# Mutating a minibinder against a Haloprofundus protein

The target is the halobacterial output domain-containing protein from Haloprofundus.

Target sequence: MLQDGTRVQYFSYDPTSDEWVTVAVVEAVAAAKNADMNDLPPLYETGIDPDALEDLFDGVTPWSFSFPYAGRTVLIEGDGTVCVENSTN

Starting binder: SVVKEKTIDGVTARLYDDGTLEVEVDGEIFSLHLEPEIAAELLYKLTKNKGIQGATIKRALKELENQ

Folding the sequences together gives this model.
């Protein structure tokens, strides 16, 4: 099921690249909201430790992690999938 | 569905039947799914910047695990 009653947008982040996952998240949410990255709240306001998030990608097991950011729910998976969910329409 | 739940000082930790581990603090929900032996420690590390609530998160996760 690619869609439900909530709009979900999919983005891809390459964890082997030199791009930081925090930048990838902000880019994905900006794209999902059709907004400039500079207009989004800083990711640190979520309370997420960005180093811990990077360390998840160094692990060897499948994982997924979700958190609220900028009025959306963001889901990140170990393969680099980033999903941005609109909580309301 | 929720298998276990523990609330301490407004922080709620939940374990779901698919192995997902969740904390809710001030209406904000953080969820992690991975190997259960290390999930609680990693979810704490991911959320430790929630100010003083970080210590409460750690305790709620530990007490949930002890159920």
């Amino acid at each position: 099921m690619l869609q439900d009653g909530t709009r979900v947008q999919y983005f891809s982040y390459d964890p082997t690249s030199d791009e930081w996952v925090t930048v990838a998240v902000v880019e994905a949410v900006a794209a999902a909201k059709n907004a400039d990255m500079n207009d989004l709240p800083p990711l640190y306001e979520t309370g997420i430790d960005p180093d811990a998030l990077e360390d998840l990608f160094d692990g060897v097991t499948p994982w997924s992690f979700s958190f609220p950011y900028a009025g959306r729910t963001v889901l990140i998976e170990g393969d680099g999938t980033v999903c941005v969910e609109n909580s309301t329409n | 569905s929720v298998v276990k739940e523990k609330t301490i000082d407004g922080v709620t930790a939940r374990l779901y039947d698919d192995g997902t581990l969740e904390v809710e603090v001030d209406g904000e929900i953080f969820s992690l799914h991975l190997e259960p032996e290390i999930a609680a420690e990693l979810l704490y590390k991911l959320t430790k910047n929630k100010g003083i609530q970080g210590a409460t998160i750690k305790r709620a996760l530990k007490e949930l695990e002890n159920q």

All structures and binding effects here are computed, not measured, and may be mistaken.

## The binder's fourth strand and first helix

Problem: What does isoleucine in place of the binder's Glu28 do?

Solution: It is predicted to impair binding. In the parent, the best design so far, Glu28 on the fourth strand rests against target Pro68. The mutant cannot be placed reliably on the target, so its contacts offer no explanation.

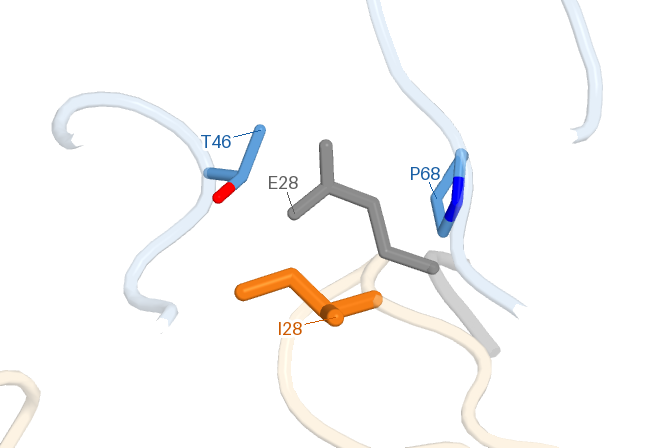
Isoleucine (orange) in place of Glu28 (gray), with target Thr46 and Pro68 (blue). The close-ups each come from a single predicted structure, whose polar contacts are dashed; some don't hold up in repeat predictions, and the text doesn't count them.

Problem: What about methionines in place of both Ser31 and Lys45?

Solution: This mutant is predicted to bind far more weakly. In the parent, strand residue Ser31 hydrogen bonds to target Ser66, backbone to backbone, while helix residue Lys45 grazes target Asp49 and Ala52. No dependable bound structure emerges, and neither mutation can be blamed alone.

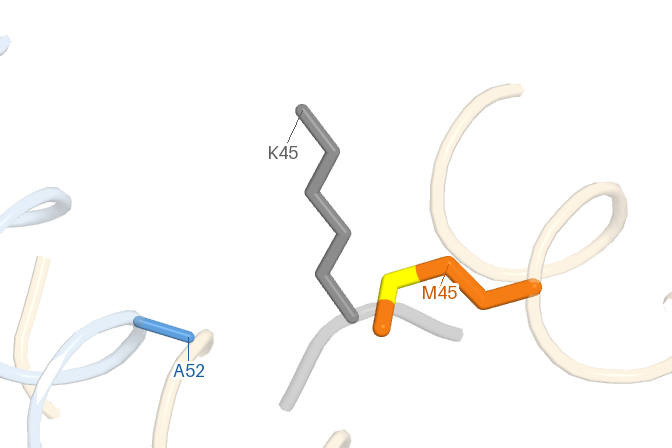
Methionine in place of Lys45, overlaid on the parent's pose, with target Ala52.

Problem: How does isoleucine fare in place of Leu46, in the first helix?

Solution: Weaker binding is predicted. Leu46 nestles among target Ala52, Leu53, Leu56 and Phe65, with a backbone hydrogen bond to target Asp49. Isoleucine keeps that bond but trades Leu53 for target Ile48. Branching nearer the backbone probably fits this hydrophobic patch less well.

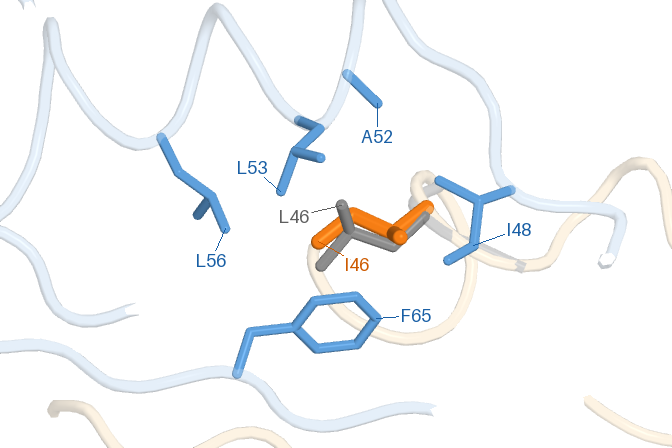
Isoleucine in place of Leu46, with target Ile48, Ala52, Leu53, Leu56 and Phe65.

## The loops and the hydrophobic patch

Problem: Does lysine in place of the binder's Asn49 matter?

Solution: Predicted binding is about the same, and the parent stays. This loop residue loses its backbone hydrogen bond to target Gly47 but still touches it, and now meets target Asp49. The loss and gain may cancel.

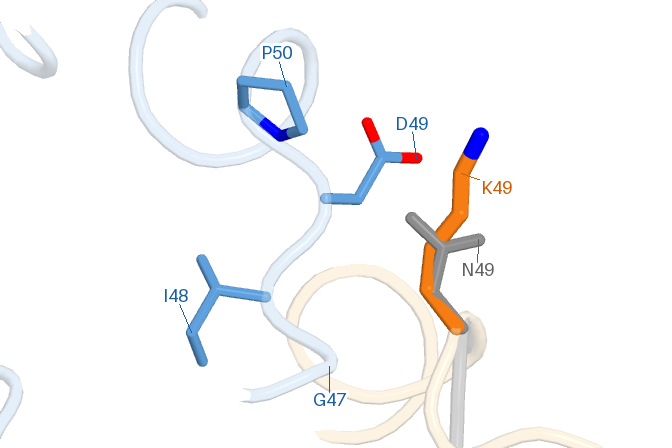
Lysine in place of Asn49, with target Gly47, Ile48, Asp49 and Pro50.

Problem: What follows from aspartate in place of Glu35?

Solution: The mutation is predicted to improve binding, and it is carried forward. It shortens a loop side chain while keeping its negative charge. Neither residue holds a steady contact with the target, so contacts leave the gain unexplained.

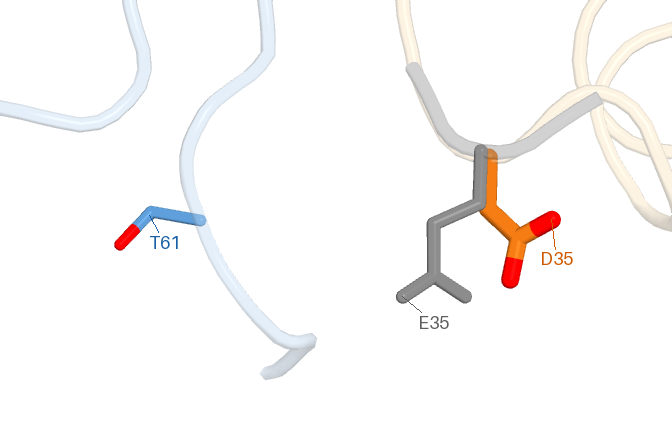
Aspartate in place of Glu35, with target Thr61.

Problem: What happens with glutamate in place of Leu46?

Solution: Binding is predicted to be much weaker. Whereas leucine sits against target Ala52, Leu53, Leu56 and Phe65, the mutant has no reliable placement. Burying a charge among these nonpolar side chains is probably costly, since it must shed water with little compensation.

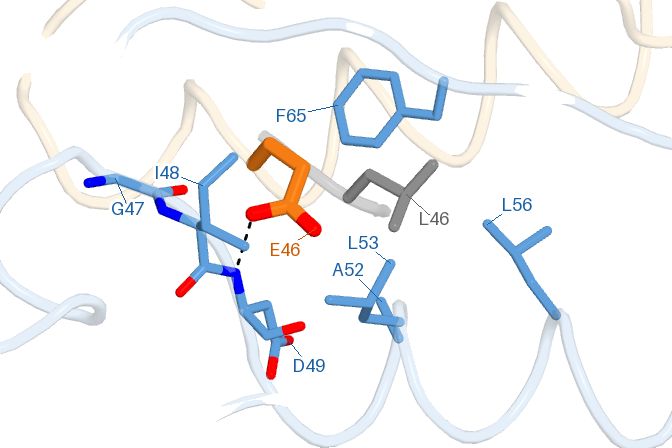
Glutamate in place of Leu46, with target residues including Ala52, Leu53, Leu56 and Phe65.

Problem: How does phenylalanine do in place of Leu32, on the fourth strand?

Solution: It is predicted to impair binding severely. Leu32 leans on target Phe65, but the mutant's position on the target is uncertain. A rigid ring, though also hydrophobic, may be the wrong shape for this space.

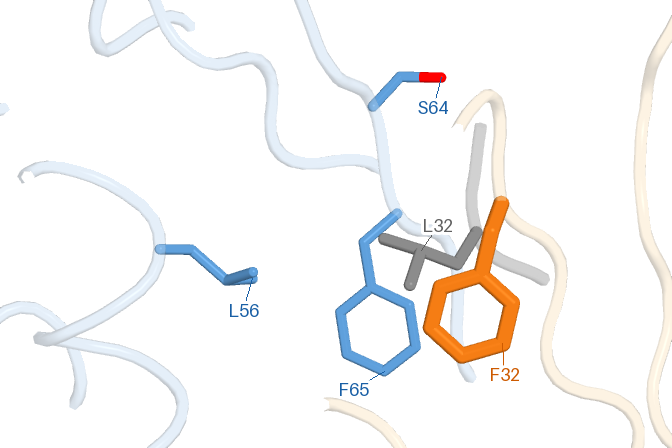
Phenylalanine in place of Leu32, with target Leu56, Ser64 and Phe65.

Problem: And methionine in place of Leu34, in the loop after that strand?

Solution: The mutant is predicted to bind more tightly and becomes the parent. Both residues lie against target Trp63, and flexible methionine may settle better around the ring. The gain comes even though binder Asn49 loses its hydrogen bond and contact with target Gly47.

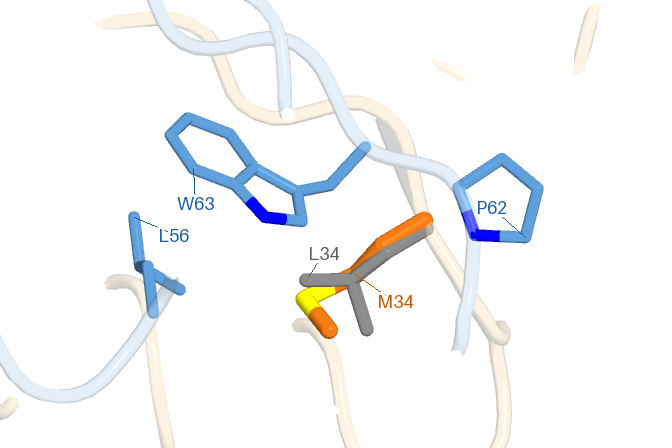
Methionine in place of Leu34, with target Leu56, Pro62 and Trp63.

## The rim and the strand pairing

Problem: What is the effect of tryptophan in place of Lys45?

Solution: Far weaker binding is predicted. Tryptophan, like lysine, only skims target Asp49 and Ala52. Binder Lys48 gains contact with target Asp49, and binder Asn49 and Lys50 with target Gly47, which does not explain the loss. Lysine's positive charge may suit the nearby aspartate better than a bulky neutral ring does.

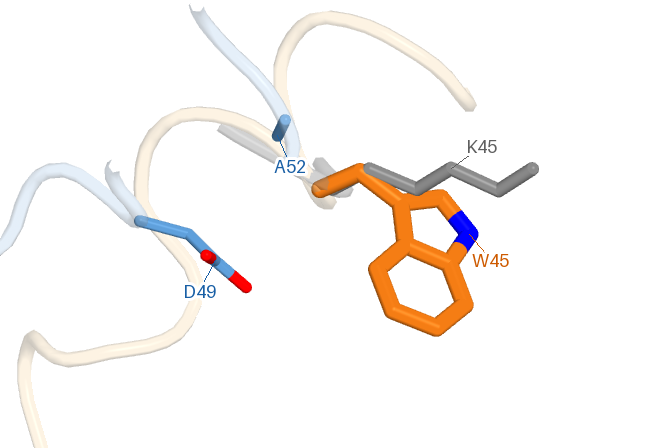
Tryptophan in place of Lys45, with target Asp49 and Ala52.

Problem: What if methionine in place of Leu32 accompanies isoleucine in place of Lys50?

Solution: Together they are predicted to impair binding greatly. Met32 keeps target Phe65 and adds target Leu56 and Trp63. Loop residue Ile50 presses against target Gly47, which lysine only brushes, and binder Leu43 reaches Phe65. These added contacts do not account for the result, and either mutation could be responsible.

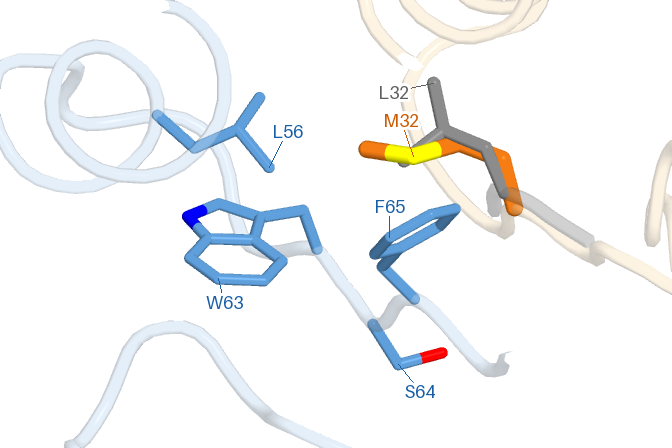
Methionine in place of Leu32, with target Leu56, Trp63, Ser64 and Phe65.

Problem: What does alanine in place of Ser31 do?

Solution: Tighter binding is predicted, and alanine is kept. The hydrogen bond to target Ser66 persists because it joins backbones and needs no hydroxyl. A small nonpolar side chain may sit more comfortably here, though the unchanged contact cannot confirm that.

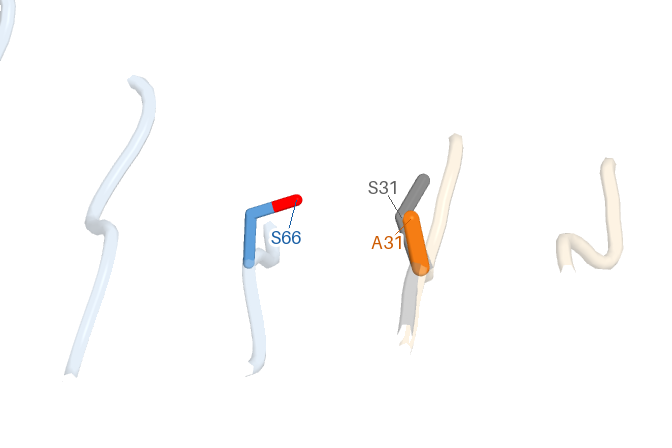
Alanine in place of Ser31, with target Ser66.

Problem: How does glutamate fare in place of Asp26?

Solution: It leaves predicted binding essentially unchanged and is not adopted. In this loop, neither acidic side chain steadily engages the target, so the extra length probably matters little.

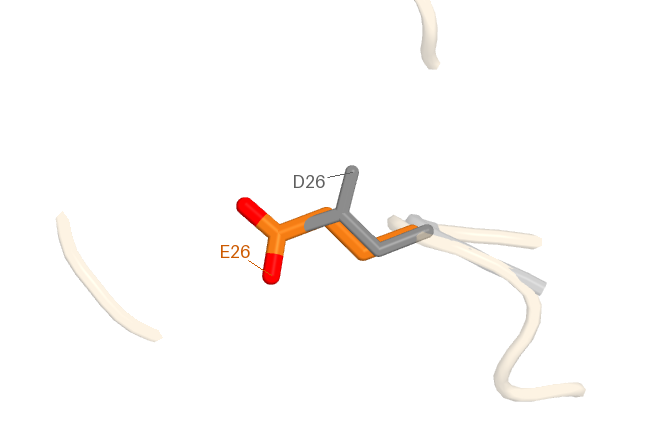
Glutamate in place of Asp26, with no target residue near enough to draw.

Problem: With Ala31 now in the parent, what does tryptophan in place of Lys45 do?

Solution: Again the mutant is predicted to bind far more weakly. Lysine lightly touches target Asp49 and Ala52, and this time the mutant cannot be positioned reliably. The repeat suggests that this rim position matters more than its faint contacts imply.

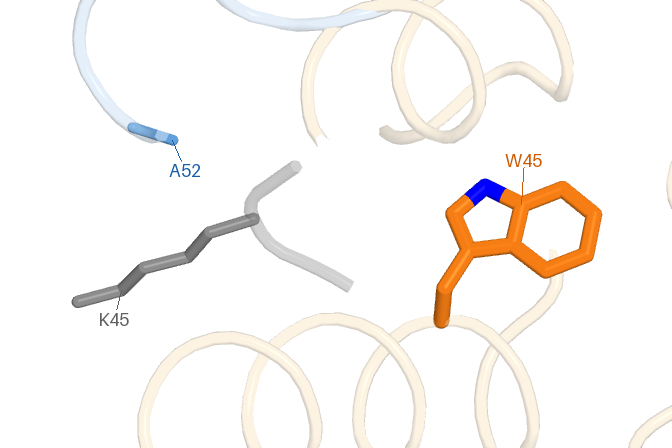
Tryptophan in place of Lys45, overlaid on the parent's pose, with target Ala52.

## In and around the first helix

Problem: What comes of aspartate in place of Gly19 with alanine in place of Leu42?

Solution: The pair is predicted to improve binding, and both are retained. Position 19, on the third strand, has no steady target contact before or after, and helix position 42 still just grazes target Leu56. Binder Asn49 gains a hydrogen bond to target Asp49, which may help, but neither mutation can be credited alone.

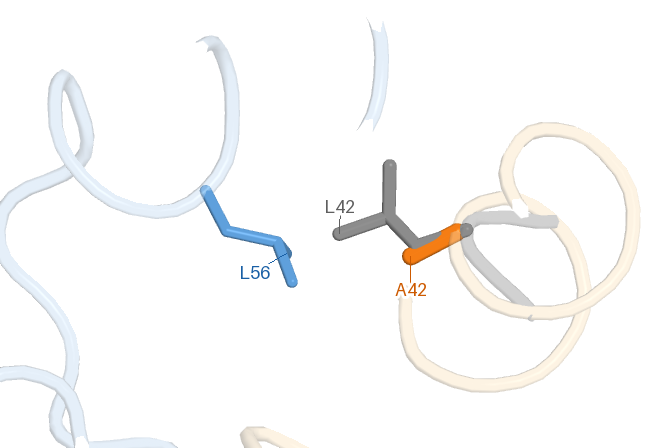
Alanine in place of Leu42, with target Leu56.

Problem: What about alanine in place of Gly51?

Solution: This mutant is predicted to bind more weakly. Contacts give no reason, as neither residue steadily meets the target. Glycine allows backbone angles that alanine disfavors, and this loop may need them.

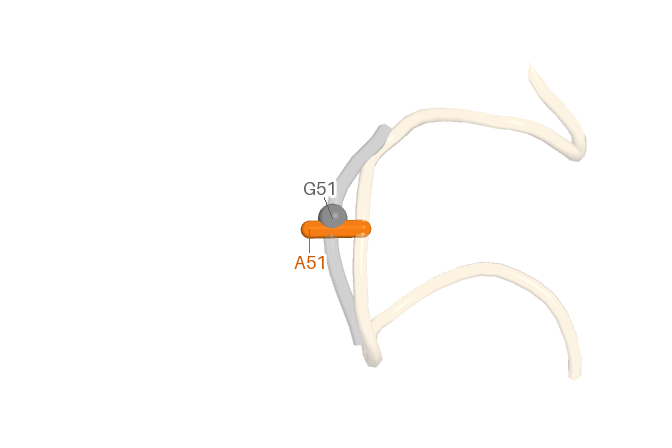
Alanine in place of Gly51, with no target residue near enough to draw.

Problem: What happens with serine in place of Ala31 and arginine in place of Ala42?

Solution: Predicted binding holds about level, so the parent stands. Ser31 keeps the backbone bond to target Ser66, Arg42 brushes target Asp55 as well as Leu56, and binder Leu32 gains contact with Leu56. Since serine reverses an earlier gain, arginine might be compensating, but it is not tested alone.

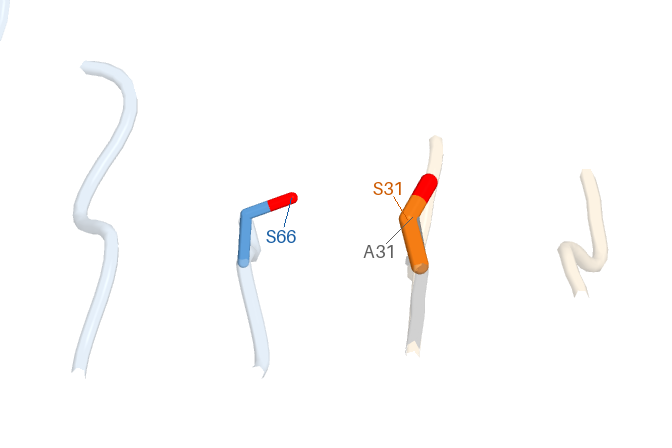
Serine in place of Ala31, with target Ser66.

Problem: How does leucine do in place of Ile38?

Solution: Little change in binding is predicted, and isoleucine stays. The two are alike in size and hydrophobicity, and neither makes lasting contact with the target from this loop.

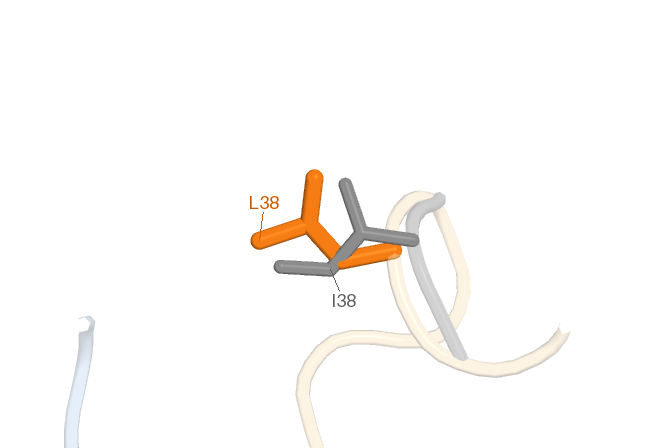
Leucine in place of Ile38, with no target residue near enough to draw.

Problem: What is the effect of tyrosine in place of Leu46?

Solution: It is predicted to impair binding sharply. Tyrosine still meets target Ala52, Leu56 and Phe65, but loses Leu53 and the backbone bond to target Asp49. Binder Asn49 also loses its hydrogen bond to that aspartate. The large ring probably cannot seat itself as leucine does.

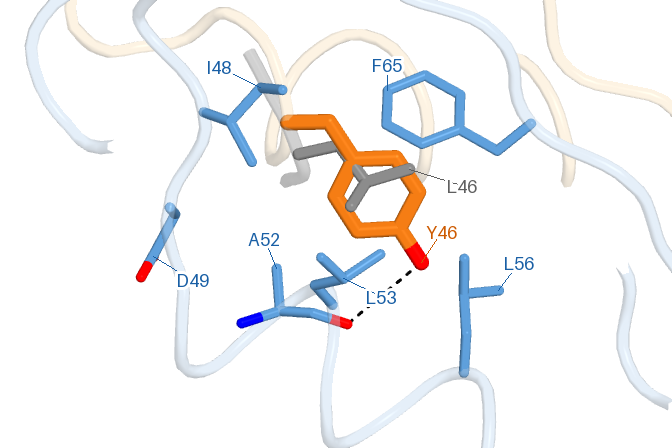
Tyrosine in place of Leu46, with target Ile48, Asp49, Ala52, Leu53, Leu56 and Phe65.

## The whole interface

The best design overall is: SVVKEKTIDGVTARLYDDDTLEVEVDGEIFALHMDPEIAAEALYKLTKNKGIQGATIKRALKELENQ

It carries aspartate in place of Gly19, alanine in place of Ser31, methionine in place of Leu34, aspartate in place of Glu35 and alanine in place of Leu42. It is predicted to bind far more tightly than the starting binder, and its interface is modelled with confidence.

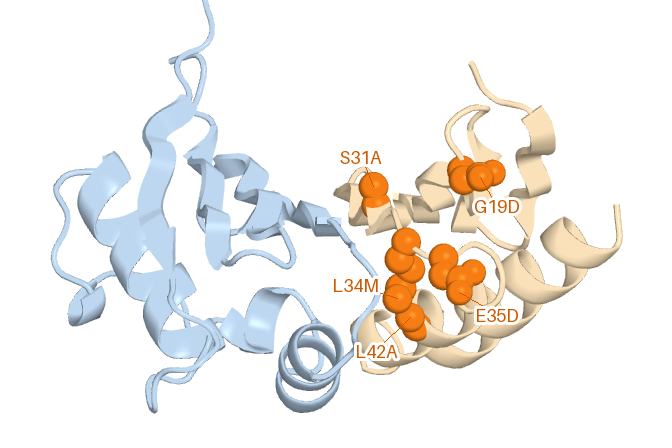
The final complex, with the target pale blue, the binder pale orange and the mutated side chains as orange spheres.

The predictions favor a binder strand whose backbone pairs with target Ser66 and Ser64 through positions 31 and 33, with alanine preferred to serine at 31. Alongside it, binder Glu28 meets target Pro68, and binder Phe30, never varied, covers target Ile48, Phe65, Phe67 and Pro68. Leucine is favored at 32, against target Phe65, and methionine at 34, against target Leu56 and Trp63. On the helix, Leu46 suits the hydrophobic patch better than every replacement tried, while binder Lys48 and Asn49 hold target Asp49 through a salt bridge and a hydrogen bond.

The predictions argue against isoleucine, glutamate or tyrosine at binder position 46, large rings at 32 or 45, isoleucine at 28 and alanine at 51. They appear to reward hydrophobic side chains of a well-matched shape more than added bulk or extra contacts.